Binding an exposed strand of interleukin-1 receptor accessory protein

This site, on an Ig-like C2-type domain of human interleukin-1 receptor accessory protein, poses a mixed chemical problem. A binder must satisfy the backbone hydrogen-bonding groups of an exposed strand while accommodating the nonpolar, acidic and basic side chains around it.

Target sequence: PPVIHSPNDHVVYEKEPGEELLIPCTVYFSFLMDSRNEVWWTIDGKKPDDITIDVTINESISHSRTEDETRTQILSIKKVTSEDLKRSYVCHARSAKGEVAKAAKVK

Starting minibinder, 85 residues: HLSREELERLLEVARPEAERATRAIARRRGVEPNLENIASIEGDAVRVVFQVGNLTVDAVFDDERQLRRFFRRLRRRHGGEDDSD

Structure prediction before any mutation:
């Protein structure tokens, strides 16, 4: 199955209203041969496009010569509200070998 | 363990593949492509680095078949191209 490196249990995103919130969803895939590899965020169980918050997703792909791949989706809110700090931000990853998810710890 | 000549040949495959992917993704996302310095030899491999809108790609190859496969999948997923190669 894919491995979620971020978010993780050791990082707490502690913010005040008006600050920028940046949370990486960083996922390692050991083989690129599976075309179904997927990474995505949900906010309160919804895709970012389905929520009214002004959220930007920046995406990166890092590919190695052994065909290992790291995909990152950075969730960005330029000016968080106190309501934003109470939401559930979950990083999801899927491959043919399984699906994993990990919630970011936001305060 | 690729010779310098093999690396240069791989670079000459990588550059047009990366340019094609950059253009396809840029067109789909409505942004201007930047084709400067997107492929280079780094050590014993070819590295491709580019950014198109909110997507950044950093990929390293020492095998032409893997390189072509990577870019075909990338164009399909992000560039909207069907069966182009």
């Amino acid at each position: 199955p894919p491995v979620i490196h971020s978010p993780n249990d050791h990082v707490v995103y502690e913010k005040e209203p008006g600050e920028e919130l940046l949370i990486p969803c960083t996922v390692y895939f050991s083989f690129l041969m599976d075309s179904r590899n997927e990474v995505w965020w949900t906010i309160d169980g919804k895709k970012p496009d389905d929520i009214t918050i002004d959220v930007t997703i920046n995406e990166s792909i890092s590919h190695s010569r052994t065909e290992d791949e790291t995909r990152t989706q950075i969730l960005s809110i330029k000016k968080v509200t106190s309501e934003d700090l109470k939401r559930s931000y979950v990083c999801h990853a899927r491959s043919a070998k399984g699906e994993v998810a990990k919630a970011a710890k936001v305060k | 363990h690729l010779s310098r000549e093999e690396l240069e040949r791989l670079l000459e495959v990588a550059r047009p593949e990366a340019e094609r992917a950059t253009r396809a993704i840029a067109r789909r996302r409505g942004v201007e492509p930047n084709l400067e310095n997107i492929a280079s030899i780094e050590g014993d491999a070819v590295r491709v680095v580019f950014q198109v809108g909110n997507l950044t790609v950093d990929a390293v190859f020492d095998d032409e078949r893997q390189l072509r496969r990577f870019f075909r999948r990338l164009r399909r997923r992000h560039g909207g191209e069907d069966d182009s190669d």

All structures and outcomes here are computed predictions, and no binding has been measured.

Initially, the binder's third strand pairs with target E59, I61, H63 and R65, while its second helix reaches target I61, H63 and nearby loops. Residues belong to the binder unless marked as the target's. Each variant is made from the reference, the best design so far, and compared with it.

Problem: Assess whether the T56Y/Q66Y variant is likely to gain or lose affinity for the target.

Solution: A large loss is predicted, and the starting design remains the reference. T56 normally pairs through its backbone with target E59 and I61, and helical Q66 hydrogen-bonds to target E67. With both tyrosines, the binder cannot be placed reliably. Their bulk may be responsible, but neither is tested alone.

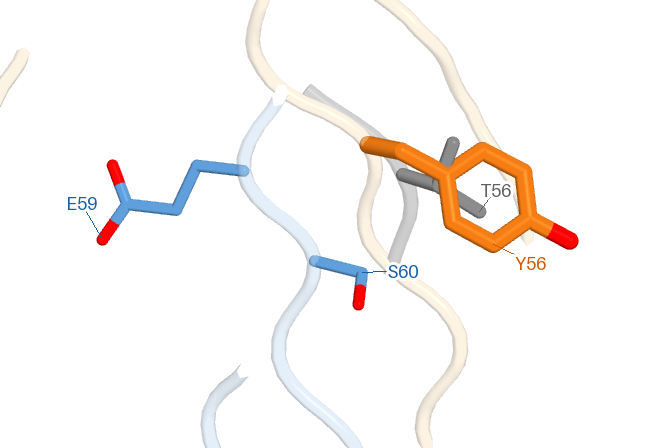
T56Y is shown with the old side chain gray, the new one orange, and target E59 and S60 blue. The close-ups each come from a single predicted structure, whose polar contacts are dashed; a bond that most other predictions lack is treated as absent in the text.

Problem: Is V31A/V52L/Q66D/R73S predicted to weaken the interaction between binder and target?

Solution: No, the modelled interaction is essentially unaffected, and the reference stands. D66 trades the hydrogen bond to target E67 for one to target H63. S73 rests against target M33, whose backbone the arginine had bonded. These exchanges may balance, while positions 31 and 52 make no lasting contact.

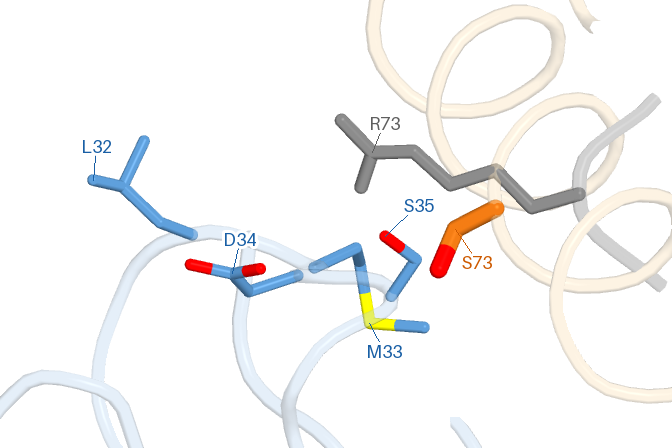
R73S is shown with target L32, M33, D34 and S35.

Problem: Is the D58V/Q66E/H78Y variant expected to retain less affinity than the reference?

Solution: Yes, it is predicted to retain less and is set aside. V58 preserves the backbone pairing, and Y78 adds hydrogen bonds to target E59 and R71 where histidine hardly reached the surface. However, E66 puts a negative charge beside target E67 in place of a hydrogen bond. That repulsion may outweigh the gains.

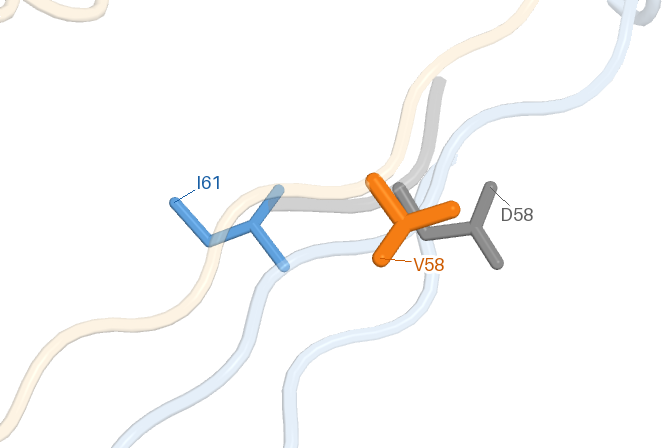
D58V is shown with target I61.

Problem: Assess whether F70H is likely to raise or lower affinity.

Solution: Predicted affinity falls sharply, so F70 stays. From the second helix, its ring lies against target I61 and H63, whereas histidine yields no dependable bound structure. This isolated change suggests that a smaller, more polar ring cannot supply the nonpolar packing needed here.

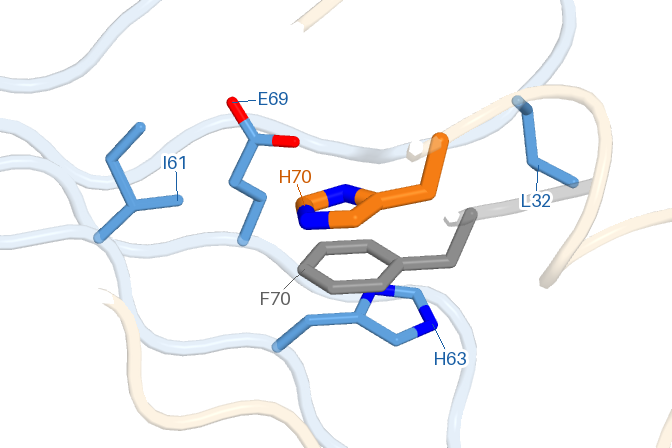
F70H is shown with target L32, I61, H63 and E69.

Problem: Does T56K/D58V/Q66D weaken the modelled interaction?

Solution: Yes, the predicted weakening is severe, and the variant is dropped. In the reference, T56 and D58 pair with the target strand and Q66 bonds to target E67, but the variant has no reliable placement. Since V58 and D66 each appear in earlier docked variants, suspicion falls on the long, charged K56, without proof.

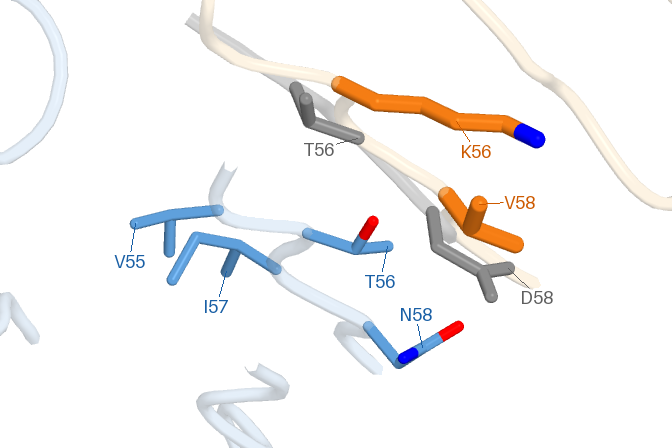
T56K/D58V is shown with target V55, T56, I57 and N58, with the old binder laid onto the new pose.

Problem: Does the D44T/T56N/R73M variant retain less computed affinity than the reference?

Solution: Yes, it is predicted to retain less and is not kept. The changes remove the charge that D44 offers target R65, the threonine beside target S60 and the arginine bonded to the backbone of target M33. The new complex is too uncertain to show which matters.

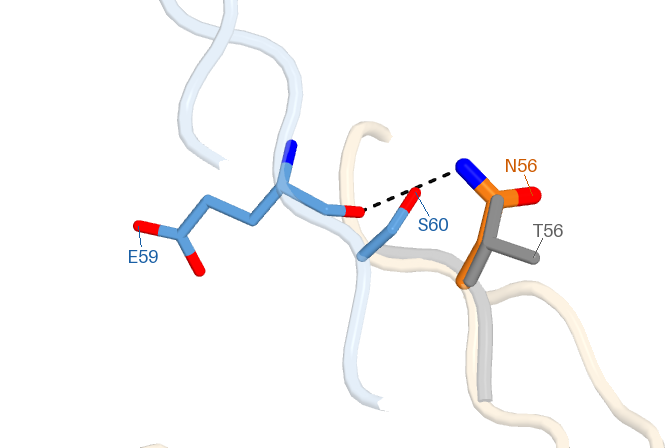
T56N is shown with target E59 and S60.

Problem: Assess whether the Q66W/R69N variant is likely to gain or lose affinity.

Solution: Likely neither; predicted affinity holds, and so does the reference. Where glutamine met only target E67, W66 spreads across target L32, H63, T66 and E67. N69 gives up the arginine's salt bridge to target E67. Broader packing may compensate for the lost charge pairing.

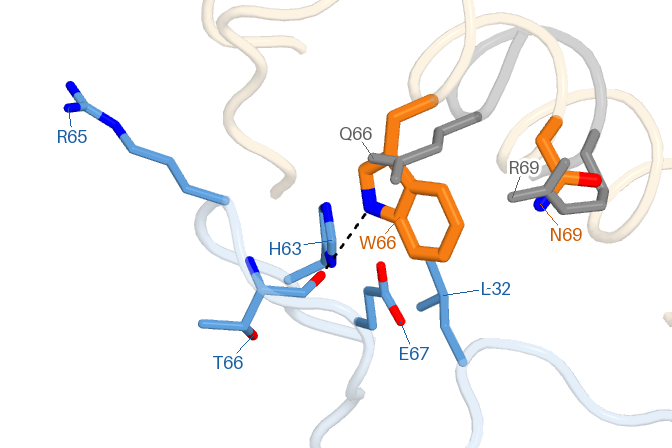
Q66W/R69N is shown with target L32, H63, R65, T66 and E67.

Problem: Is V57I expected to weaken the interaction?

Solution: No, the predicted interaction is about the same, and V57 stays. The longer side chain on the third strand reaches target I61, which valine only grazes, but F70 loses its contact with that residue. One nonpolar contact seems to replace another.

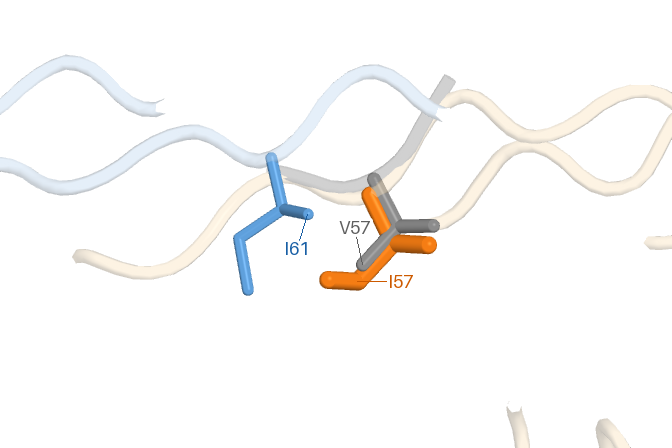
V57I is shown with target I61.

Problem: Is the A59S/Q66K variant predicted to retain less affinity than the reference?

Solution: Yes, computed affinity is lower, and the variant is discarded. S59 lies against target H63 as alanine did, and K66 turns a hydrogen bond with target E67 into a salt bridge. Losses elsewhere may cost more: L55 leaves target I61, F70 leaves target H63, and D62 loses its salt bridge to target R65.

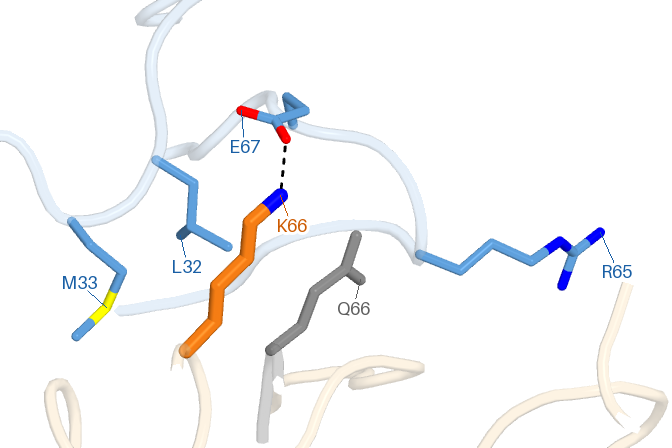
Q66K is shown with target L32, M33, R65 and E67.

Problem: Assess whether R9E is likely to raise or lower affinity.

Solution: A slight gain is predicted, and this variant becomes the reference. Position 9, on the first helix, has no persistent contact with the target before or after the charge reversal, so the contacts do not explain the gain.

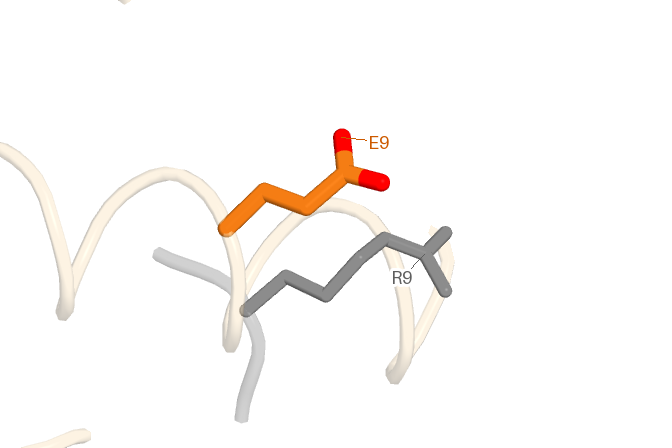
R9E is shown, with no target residue close enough to draw.

Problem: Does A59T/V60D/R69N weaken the modelled interaction?

Solution: Yes, it is predicted to be far weaker, with no trustworthy bound arrangement, and the reference is unchanged. Beforehand, A59 touches target H63, V60 pairs with the backbone of target H63 and R65, and R69 serves the helical side of the interface. N69 is tolerated in an earlier combination, which points toward the strand changes. Aspartate generally favors strands less than valine does and may disturb the pairing.

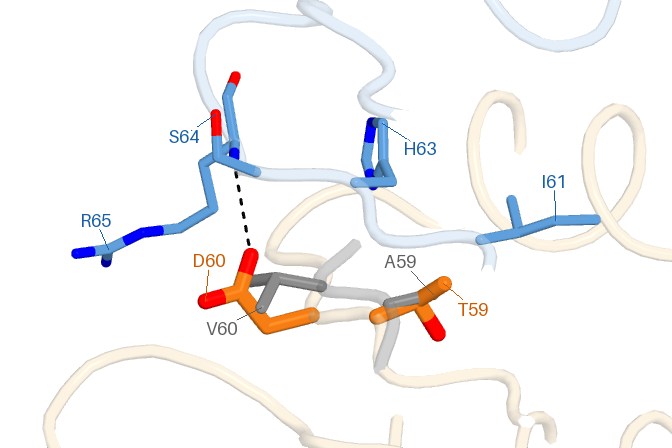
A59T/V60D is shown with target I61, H63, S64 and R65.

Problem: Is the E19Q/T56S variant expected to retain less affinity than the reference?

Solution: No, it is predicted to hold more, and both changes carry forward. S56 keeps threonine's backbone bonds to target E59 and I61 and its contact with target S60. Position 19, on the first helix, has no steady target partner either way. The contacts reveal neither the cause nor which change helps.

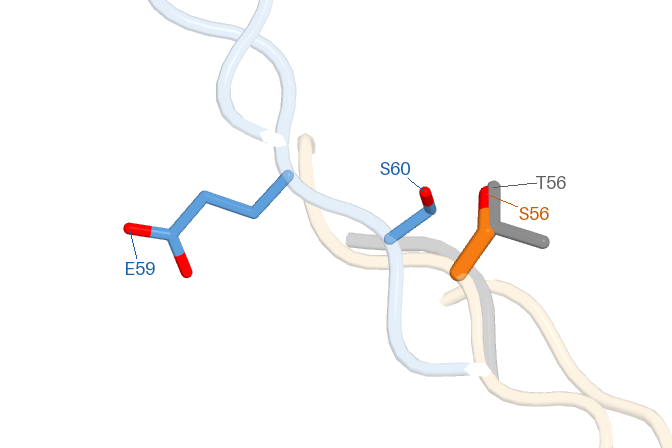
T56S is shown with target E59 and S60.

Problem: Assess whether the S56T/V60L/Q66D/H78E variant is likely to gain or lose affinity.

Solution: It is predicted to gain and becomes the reference. Unlike the loosely placed histidine, E78 lies against target I61 and forms a salt bridge with target R71. Position 66 leaves target R65 and E67 to hydrogen-bond with target H63. T56 maintains strand pairing, while L60 loses the backbone bond to target R65 but touches target S64. The new helix contacts plausibly help, although no change is isolated.

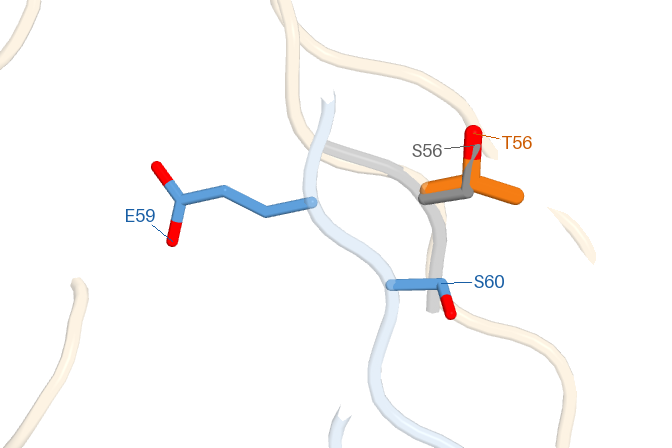
S56T is shown with target E59 and S60.

Problem: Is H1M/N54G/L60V/E78Y predicted to weaken the interaction?

Solution: No, the modelled interaction is essentially unaffected, and the changes are not adopted. Y78 stays on target I61, replacing the salt bridge to target R71 with a hydrogen bond to target E59, perhaps an even trade. G54 loses a bond to target I57 and V60 loses contact with target S64, but both keep their backbone pairing. M1 only brushes target R65.

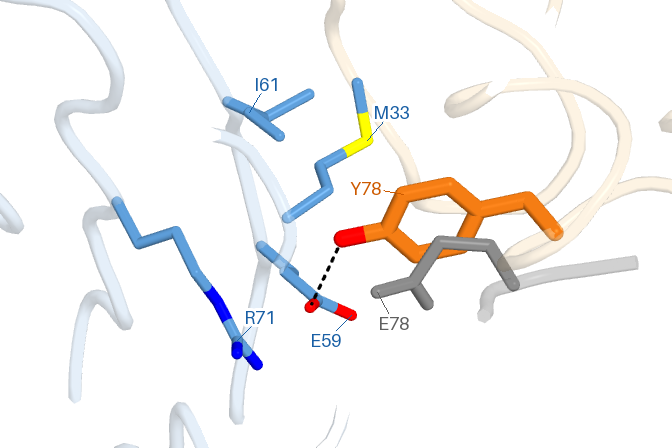
E78Y is shown with target M33, E59, I61 and R71.

Problem: Does the L55V variant retain less computed affinity than the reference?

Solution: Yes, it is predicted to retain far less, so L55 stays. Leucine extends from the third strand across target E59, S60 and I61, whereas valine scarcely reaches them. Valine suits strands and is also nonpolar, so the likely deficit is side-chain length.

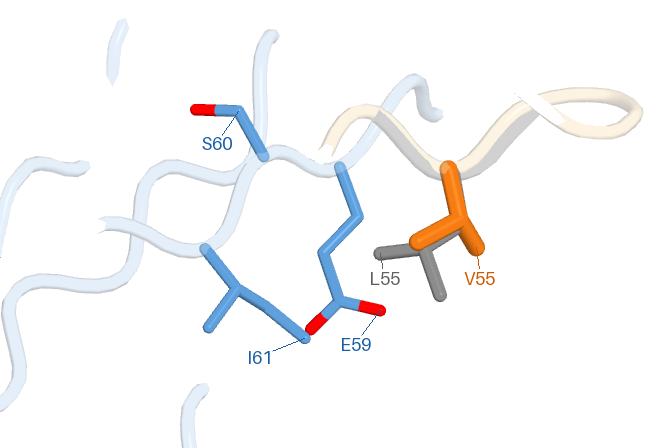
L55V is shown with target E59, S60 and I61.

Problem: Assess whether G53D is likely to raise or lower affinity.

Solution: Predicted affinity rises, and D53 joins the reference. Neither residue makes steady contact with the target, leaving the gain unexplained by contacts. Replacing flexible glycine might steady the loop leading into the third strand, but that is conjecture.

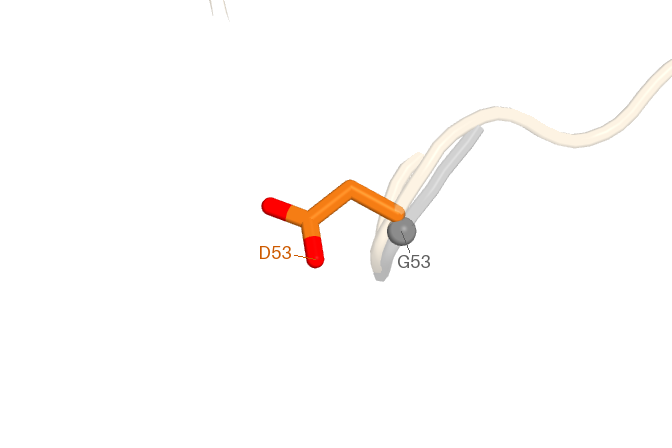
G53D is shown, with no target residue close enough to draw.

Problem: Does L35F/L60V/R73E weaken the modelled interaction?

Solution: No, the predicted interaction tightens slightly, and all three changes are kept. E73 loses arginine's bond to the backbone of target L32 but remains against target M33. Nearby R69 gains contact with target L32 and a salt bridge to target D68, which may help. V60 keeps its pairing with target H63 while leaving target S64, and loop position 35 remains without a stable contact.

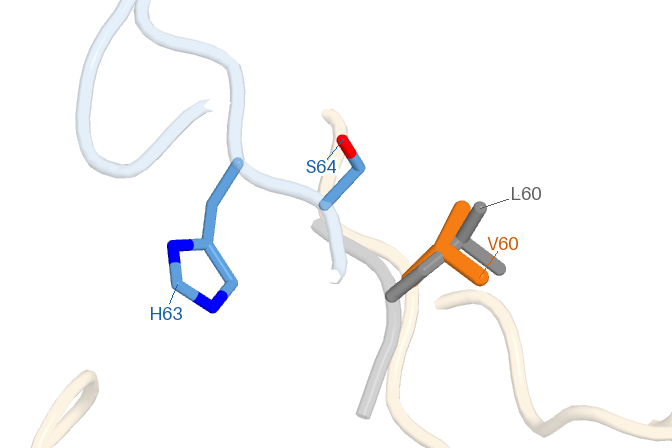
L60V is shown with target H63 and S64.

Problem: Is the V49R/D66E/E73R variant expected to retain less affinity than the reference?

Solution: Yes, slightly less is predicted, and the reference stands. E66 loses aspartate's hydrogen bond to target H63 and approaches the like charge of target E67, a plausible penalty also seen with Q66E. R73 regains its bond to the backbone of target L32, while R69 switches from target D68 to target E67. Position 49, on the second strand, makes no regular contact in either form.

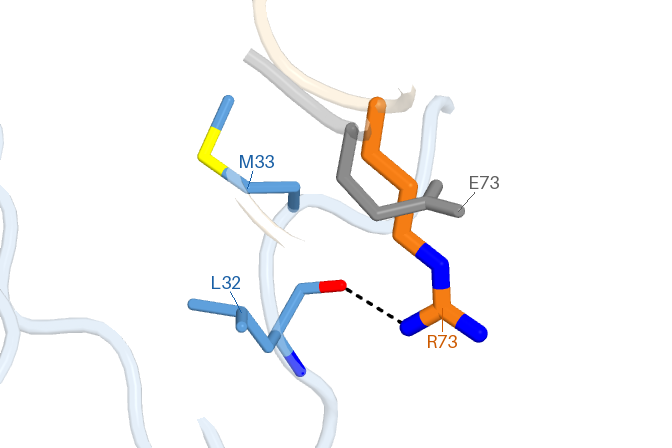
E73R is shown with target L32 and M33.

Problem: Assess whether the E78L variant is likely to gain or lose affinity.

Solution: A loss is predicted, so E78 stays. Glutamate rests against target I61, but leucine, although nonpolar, only skims it. Neighboring R77 also loses its salt bridge to target E69 and meets target S35 instead. This end of the helix may sit less favorably with leucine.

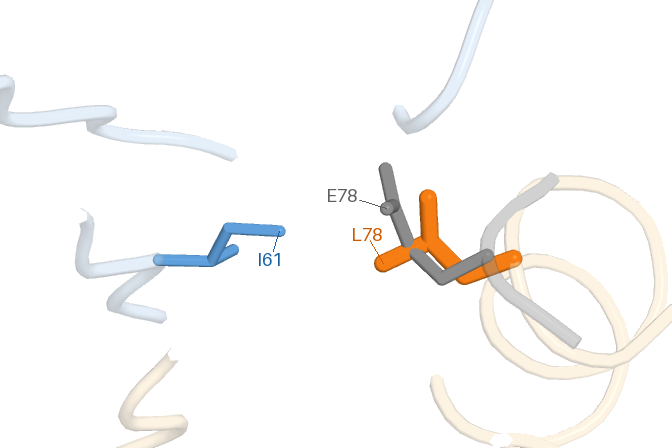
E78L is shown with target I61.

The best design overall is the reference established by L35F/L60V/R73E. Relative to the start it carries R9E/E19Q/L35F/G53D/Q66D/R73E/H78E, with positions 56 and 60 back at their original residues. It is predicted to bind far better than the starting design, through a confidently modelled interface.

Final sequence: HLSREELEELLEVARPEAQRATRAIARRRGVEPNFENIASIEGDAVRVVFQVDNLTVDAVFDDERDLRRFFRELRRREGGEDDSD

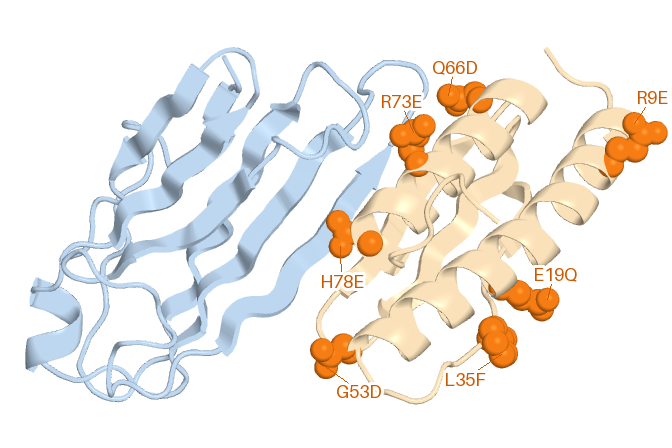
The final complex is shown with the target pale blue, the binder pale orange and the side chains that differ from the start as orange spheres.

The predictions favor a binder whose backbone at positions 54, 56, 58 and 60 pairs with target E59, I61 and H63, supported by nonpolar side chains. Single changes make the clearest case for leucine at 55, long enough to cover target E59 through I61, and phenylalanine at 70, which finally lies against target L32, M33 and H63. Combined changes support small serine or threonine at 56 and valine or leucine at 60.

Around this core, the favored design places D62 by target R65, D66 by target H63, R69 by target D68 and R77 by target E69, with E73 and L74 against target M33. Position 78 does better with glutamate than with leucine, and tyrosine appears tolerable in one combination. D53 and, slightly, E9 improve the predictions without steady target contact.

The predictions argue against shortening L55 or replacing F70 with polar histidine. Less certainly, because these changes come with others, they disfavor tyrosine, lysine or asparagine at 56, aspartate at 60, and lysine or glutamate at 66, where glutamate brings its negative charge close to target E67.